Client: The target is a phage gp6-like head-tail connector protein from Clostridiaceae: MLKELKQYLREDDNEDILKNLLENGKQYLNKLAGVELDYESNILAKTLLLDYCRYRYNNAIEYFLENFKEDILRLQLESAVMWSAKQKANNE

The starting antibody Fv, with its heavy chain (HC) and light chain (LC) each numbered sequentially, is: VH: EVQLQQSGTVLARPGASVKMSCKASGYTFASYGTHWVKQRPGQGLEWIGTISPVFDFISYNQKFKGKAKLTAVTSASTAYMEVSSLTNEDSAVYYCTRKNLAGGRGFVYWGQGTSVTVSS VL: DVLMTQTPLSLPVSLGDQASISCRSSQSVALTPRLTLLEWYLQKPGQSPKLLIYKASNRASGVPDRFSGSGSGTDFTLKISRVEAEDLGVYYCFQGVGQQTFGGGTKLEIK

The predicted pose of the binder on its target:
Amino acid sequence: MLKELKQYLREDDNEDILKNLLENGKQYLNKLAGVELDYESNILAKTLLLDYCRYRYNNAIEYFLENFKEDILRLQLESAVMWSAKQKANNE
Amino acid sequence: EVQLQQSGTVLARPGASVKMSCKASGYTFASYGTHWVKQRPGQGLEWIGTISPVFDFISYNQKFKGKAKLTAVTSASTAYMEVSSLTNEDSAVYYCTRKNLAGGRGFVYWGQGTSVTVSS
Amino acid sequence: DVLMTQTPLSLPVSLGDQASISCRSSQSVALTPRLTLLEWYLQKPGQSPKLLIYKASNRASGVPDRFSGSGSGTDFTLKISRVEAEDLGVYYCFQGVGQQTFGGGTKLEIK
């Protein structure tokens, strides 16, 4: 994730800042989704994390929820389906 | 109706501090950033900073770091700004303002301003 | 650290004239290729500022169509097609990327 974020923001020097952005973004998105997301394999989650970091890095984070409303809803629905399927499998 | 109600006029001495308030109504306070803007008499607008509770995010104009401190009490729907080590340069009207975020709109909602006068 | 330069500082007009105000940023004010955080405000004497234009070219609610914004990248323009008495005051551009910044202001006044 850090390498991808460096490329996305075109920021090579401030690794500690970028690591903090990633950690903050993961905590925020995991909370929204209700699960711990796999940012390596889930492309929607990865894209939202990178954009969360871009918005926060540019002091524009207050726009994030409104601008990504549809993607966030899709992430939440996807996560609820996966959770529900896991519960169903466990009960069988 | 969105409203931002600011605290009253302040007369202060050099070297003191002032803490002013911005009480919000008509919306979910925690979901929006509160921004602060300075305007000296006969001068232009200067952005001071913002505090956004939902994102645990505070950002300052570099000029005002150490001069201004932004806080919020979400349960009281109130944002605060404290301006420290007052000088005549701090004599200004201070606005709180909120963006309308639908469609990427800007500062639609403004408080009435708090006038601060620093005199010896 | 984005510098916002407005010209002119003072713009004397007659009622009914067209007015044009320029705002130039030292860096791009686009957050993404399709999102330009450039706004225009009018402040009348004794009042709080009022949003006129957002995202460089979109009129805010209740703003007459004689106001138009244009530009991209670093160069932006506000035009008033027919100045009315209620349009007098100080105009500010504003950018919202990085350290948010107002321009220095342009006073629109009667000749």

Consultant: Every structure and outcome here is computed, and none comes from a measurement.

Client: What is the predicted effect of LC T32Y on binding?

Consultant: Negligible. Thr32, in CDR-L1, rests against target Arg54, which the tyrosine only grazes. LC Arg34 gains contacts with target Asn67, Phe68 and Asp71, while HC Arg105 loses a backbone hydrogen bond to target Tyr63. These changes may cancel out, and the starting design remains the current lead.

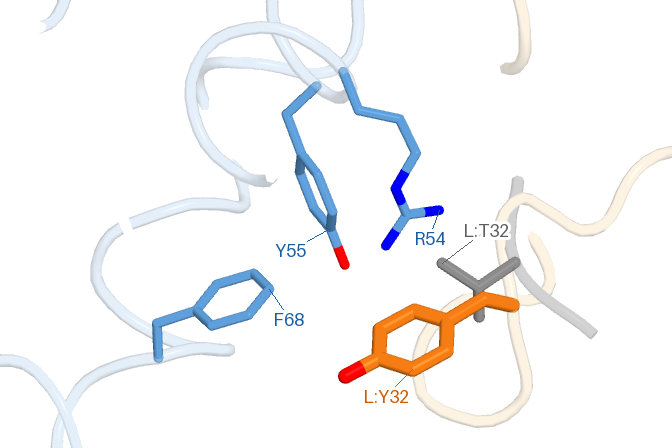
LC T32Y near target Arg54, Tyr55 and Phe68, with the old side chain gray, the new one orange and target residues blue. Only one of the repeated predictions is pictured each time, with dashes for its possible hydrogen bonds; the description keeps to bonds found in a majority of the models.

Client: How does the variant with LC L35F and LC V97L compare with the current lead?

Consultant: It outperforms it in predicted affinity and takes over as lead. In CDR-L1, Leu35 only brushes target Tyr55 and Asn67, whereas phenylalanine packs against Tyr55 and Tyr63. LC Leu31 also gains target Arg54. In CDR-L3, Leu97 touches target Asn58 less than valine does. Aromatic packing is a plausible explanation, but the substitutions come together, so neither can take the credit alone.

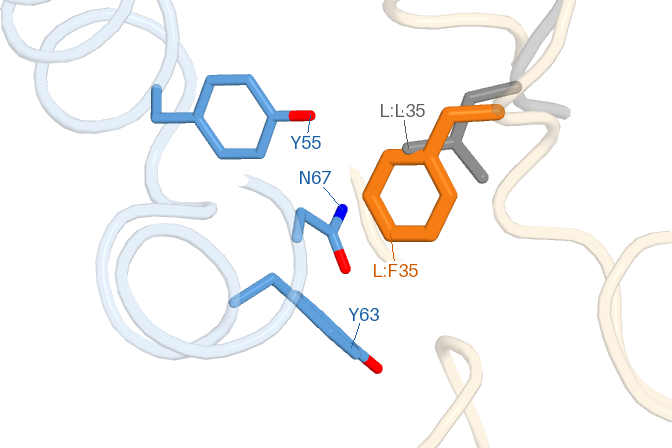
LC L35F with target Tyr55, Tyr63 and Asn67.

Client: Does HC F55L leave binding intact?

Consultant: No, it is predicted to impair binding severely. Phe55, in CDR-H2, lies against target Tyr28, Tyr52, Ile61 and Glu62 and makes a backbone hydrogen bond to Arg56. Leucine loses Tyr52 and that bond, and neighboring HC Asp56 and Phe57 also let go of target Arg56. Despite small gains elsewhere, the broad ring seems necessary to seat this loop.

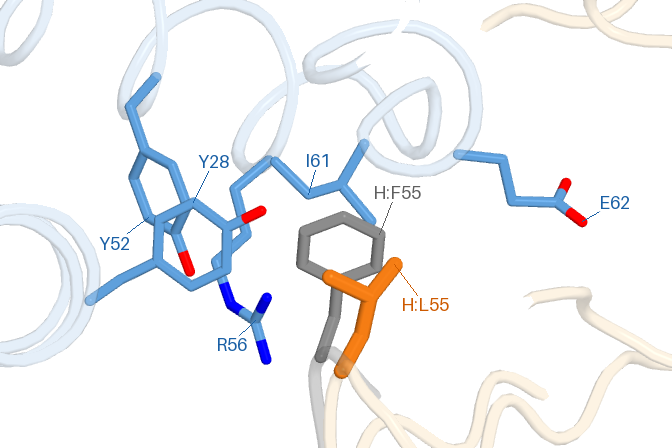
HC F55L with target Tyr28, Tyr52, Arg56, Ile61 and Glu62.

Client: Does HC D56E make the association less stable?

Consultant: Yes, the modelled association is less stable. Asp56, in CDR-H2, has a backbone hydrogen bond to target Arg56, which glutamate hardly reaches. HC Phe57 loses Arg56 too, HC Lys99 loses its salt bridge to target Glu62, and LC Phe35 loses target Tyr55. The charge is unchanged, so the extra length probably disturbs the fit.

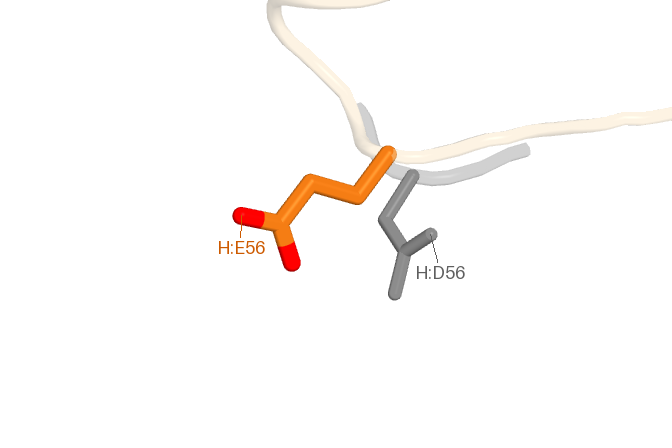
HC D56E, with no target residue close enough to be drawn.

Client: What happens if we go with HC K99G?

Consultant: Predicted binding gets much weaker. Lys99, in CDR-H3, forms a salt bridge with target Glu62, hydrogen-bonds to Tyr63 and packs against both. Glycine offers neither the charge nor the reach. The variant has no reliably predicted placement on the target, which suggests that the lysine is an anchor.

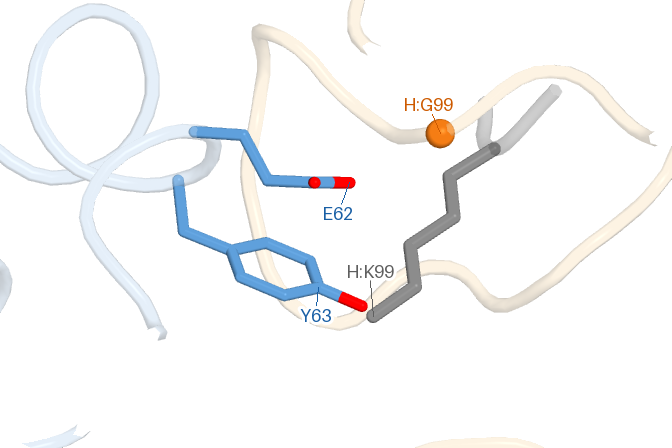
HC K99G laid onto the earlier design's pose, with target Glu62 and Tyr63.

Client: In the model, does HC G104L tighten or loosen the complex?

Consultant: It loosens the modelled complex. Gly104, in CDR-H3, skims target Tyr63 and Asn67. Leucine packs against both, but HC Arg105 loses its backbone hydrogen bond to Tyr63. The loop may need glycine's flexibility more than it needs extra contact.

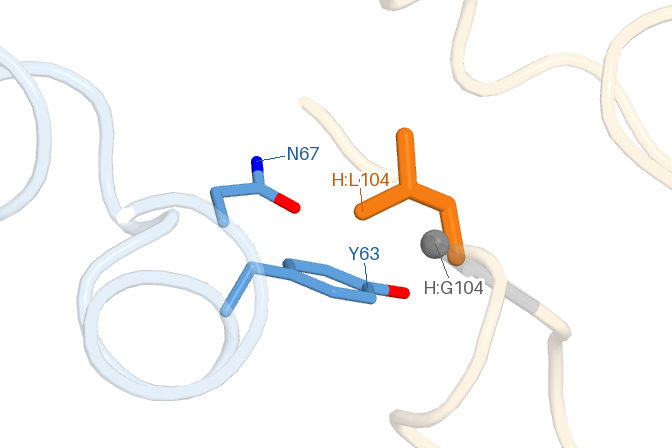
HC G104L with target Tyr63 and Asn67.

Client: Give me a verdict on the predicted effect of HC F57L.

Consultant: Decline. Phe57, in CDR-H2, spans target Arg56, Asn59 and Ile61. Leucine keeps only Arg56, and LC Phe35 slips off target Tyr55. A smaller hydrophobic side chain apparently cannot cover the same surface.

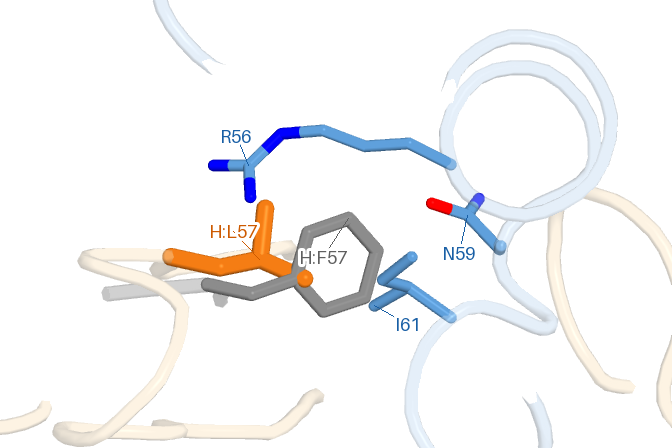
HC F57L with target Arg56, Asn59 and Ile61.

Client: How does HC F55L together with LC G96A compare with the current lead?

Consultant: It falls far short in predicted affinity. Of the ring's target partners, Leu55 retains only Ile61 and Glu62, and CDR-H2 again loses its hold on Arg56. In CDR-L3, Gly96 grazes target Asn59, and alanine adds just a faint touch on Tyr63. F55L alone is enough for a large drop, so G96A offers no evident rescue, though its own effect is unknown.

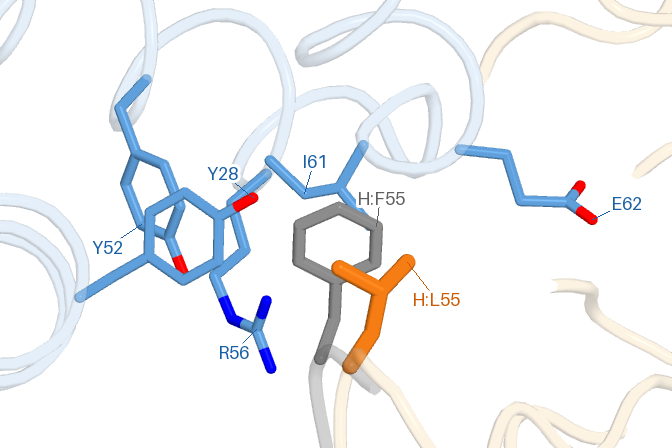
HC F55L in the double variant, with target Tyr28, Tyr52, Arg56, Ile61 and Glu62.

Client: Is binding preserved with LC V29A?

Consultant: Yes, and it is predicted to improve, so this variant becomes the current lead. Neither valine nor alanine at this CDR-L1 position makes steady contact with the target, and the contacts do not explain the gain.

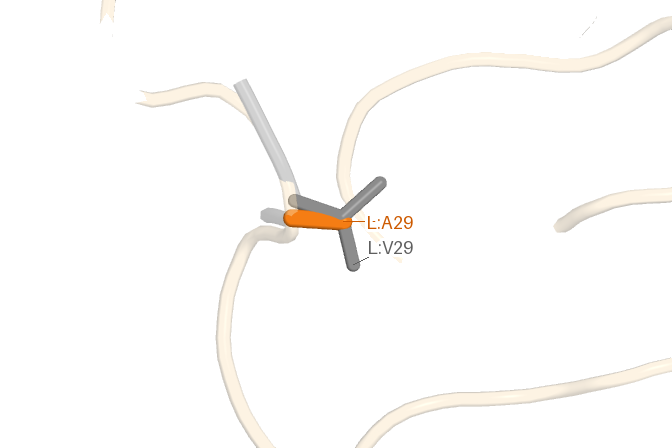
LC V29A, with no target residue near enough to be drawn.

Client: Does HC S52F destabilize the association?

Consultant: Yes, the predicted association is far less stable. Ser52, in CDR-H2, only just reaches target Glu62. Phenylalanine packs against it, but HC Phe55 loses its own contact with that glutamate. The new ring may be too bulky for the space.

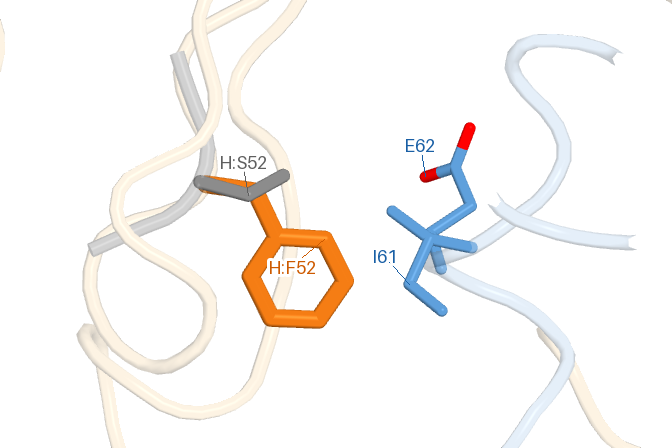
HC S52F with target Ile61 and Glu62.

Client: What happens to binding with LC L31G?

Consultant: It is expected to weaken sharply. Leu31, in CDR-L1, nestles against target Arg54, Tyr55 and Asn58. With that side chain gone, the prediction settles on no trustworthy arrangement of the complex. The leucine probably provides a key hold for the light chain.

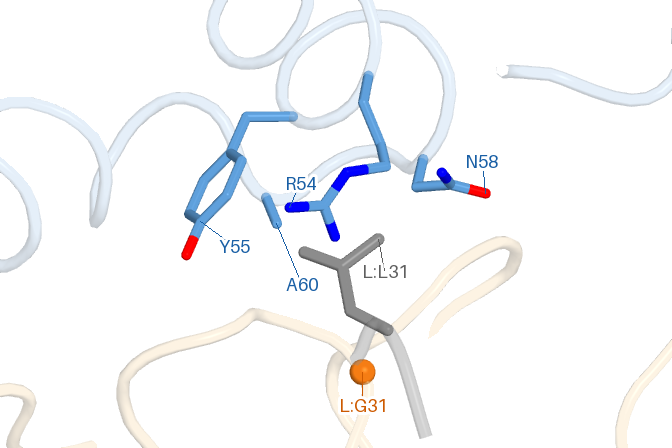
LC L31G with target Arg54, Tyr55, Asn58 and Ala60.

Client: Does HC F57D tighten or loosen the modelled complex?

Consultant: It loosens it. Aspartate forms a salt bridge with target Arg56, but gives up the ring's packing on Arg56, Asn59 and Ile61. HC Asp56 also loses its backbone hydrogen bond to that arginine. One charge pair does not seem to repay those losses.

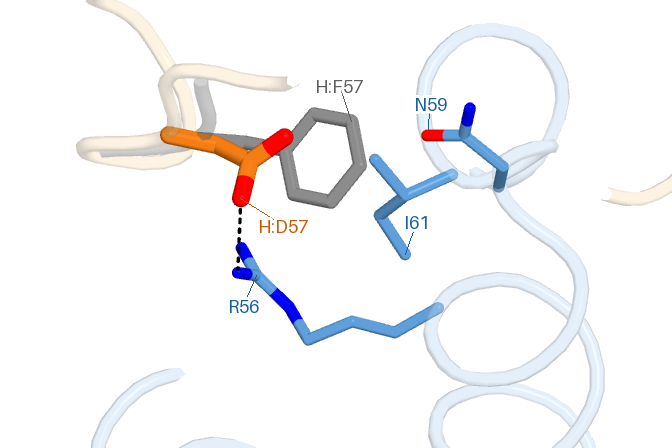
HC F57D with target Arg56, Asn59 and Ile61.

Client: Briefly, what is the predicted consequence of LC L31N?

Consultant: A steep decline. Asparagine is close to leucine in size, yet it loses target Arg54 and Tyr55 and scarcely meets Asn58. Taken with the glycine variant, this suggests that the site needs a side chain with both bulk and a nonpolar surface.

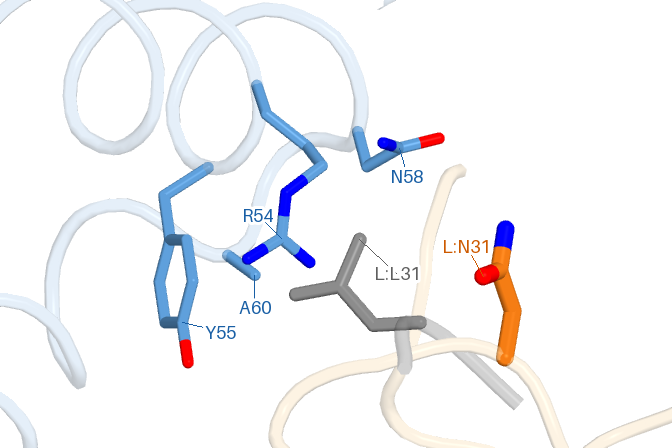
LC L31N with target Arg54, Tyr55, Asn58 and Ala60.

Client: Where does LC F35V stand against the current lead?

Consultant: Far below it in predicted affinity. Phe35 packs against target Tyr55 and Tyr63, while valine makes no lasting contact. LC Leu31 trades target Arg54 for Ala60, and HC Arg105 loses its backbone hydrogen bond to target Tyr63. Leucine only brushes this site and valine misses it, so reaching both tyrosines appears to take a large side chain.

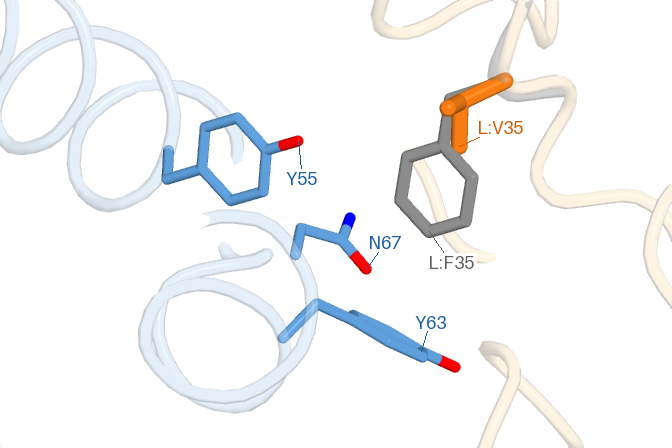
LC F35V with target Tyr55, Tyr63 and Asn67.

Client: Does HC S52V leave binding intact?

Consultant: Yes, and predicted binding improves, making this the current lead. Valine turns serine's light touch on target Glu62 into packing, and HC Leu101 gains contact with target Glu66. Phenylalanine also reaches Glu62, so the difference is probably size, with valine filling a small space that a ring overcrowds.

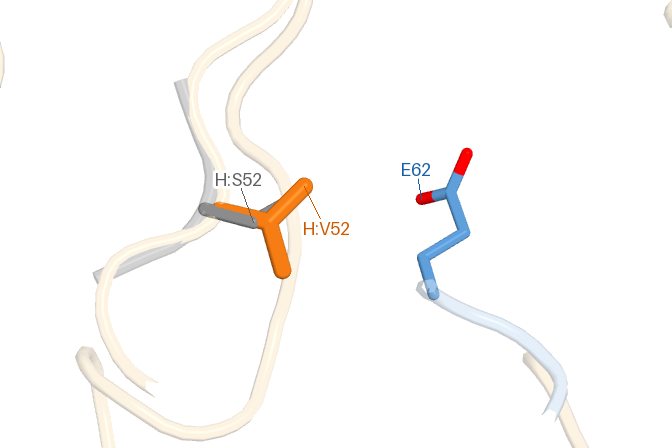
HC S52V with target Glu62.

Client: Does HC F57Y make the association less stable?

Consultant: Yes, it is predicted to be less stable. Tyrosine keeps the packing on target Arg56, Asn59 and Ile61 and adds a hydrogen bond to Asn59, so the contacts do not account for the drop. The added hydroxyl may cost more to pull out of water than it returns.

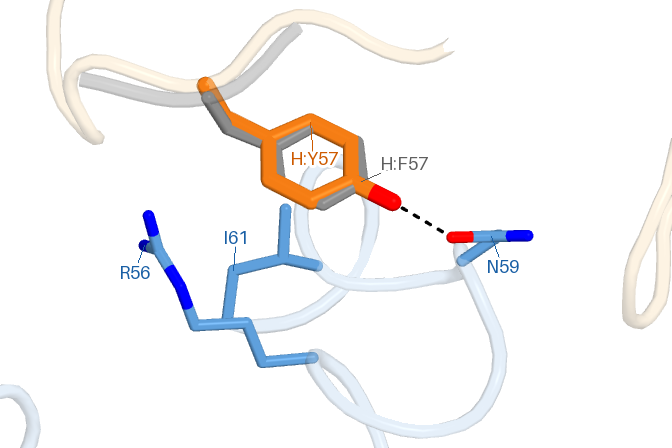
HC F57Y with target Arg56, Asn59 and Ile61.

Client: Which design is best overall?

Consultant: The one carrying HC S52V with LC V29A, L35F and V97L. Its predicted binding is far better than that of the starting design, and its interface is modelled with confidence.

Its sequence is: VH: EVQLQQSGTVLARPGASVKMSCKASGYTFASYGTHWVKQRPGQGLEWIGTIVPVFDFISYNQKFKGKAKLTAVTSASTAYMEVSSLTNEDSAVYYCTRKNLAGGRGFVYWGQGTSVTVSS VL: DVLMTQTPLSLPVSLGDQASISCRSSQSAALTPRFTLLEWYLQKPGQSPKLLIYKASNRASGVPDRFSGSGSGTDFTLKISRVEAEDLGVYYCFQGLGQQTFGGGTKLEIK

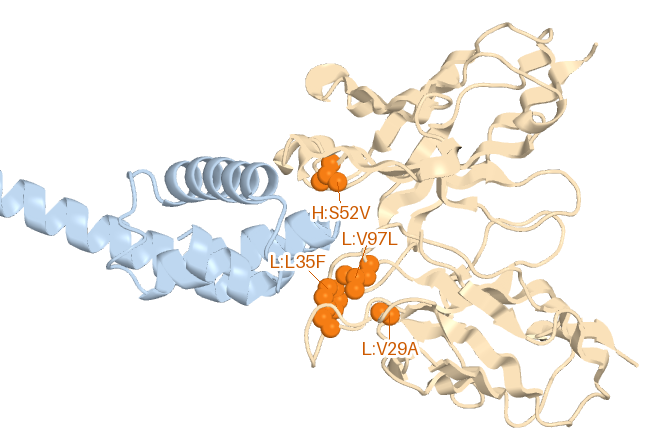
The whole final complex, with the target pale blue, the binder pale orange and the side chains that differ from the start as orange spheres.

Client: What does this target want from a binder?

Consultant: The predictions favor closely fitted nonpolar side chains around a charged anchor, on a mostly helical target surface. That anchor is HC Lys99, engaging target Glu62 and Tyr63, with HC His35 hydrogen-bonding to Glu62 and HC Leu101 packing alongside. In CDR-H2, they favor phenylalanine at 55 against target Tyr28, Tyr52, Ile61 and Leu65, and again at 57 across target Arg56, Asn59 and Ile61. The short HC Asp56 belongs between them, and a compact valine at HC 52 suits the space beside target Glu62.

On the light chain, they favor leucine at 31 against target Arg54, Tyr55 and Asn58, and a ring at 35 reaching target Tyr55 and Tyr63. LC Gly98 supplies backbone hydrogen bonds to target Asn58 and Asn59. Alanine is preferred to valine at LC 29 for no clear reason, and the contribution of LC Leu97 is unresolved.

The predictions argue against shrinking the main contact residues, adding polarity at LC 31 or HC 57, lengthening HC Asp56, and placing a ring at HC 52 or leucine at HC 104. An extra contact, even a salt bridge or hydrogen bond, does not by itself mean better predicted binding.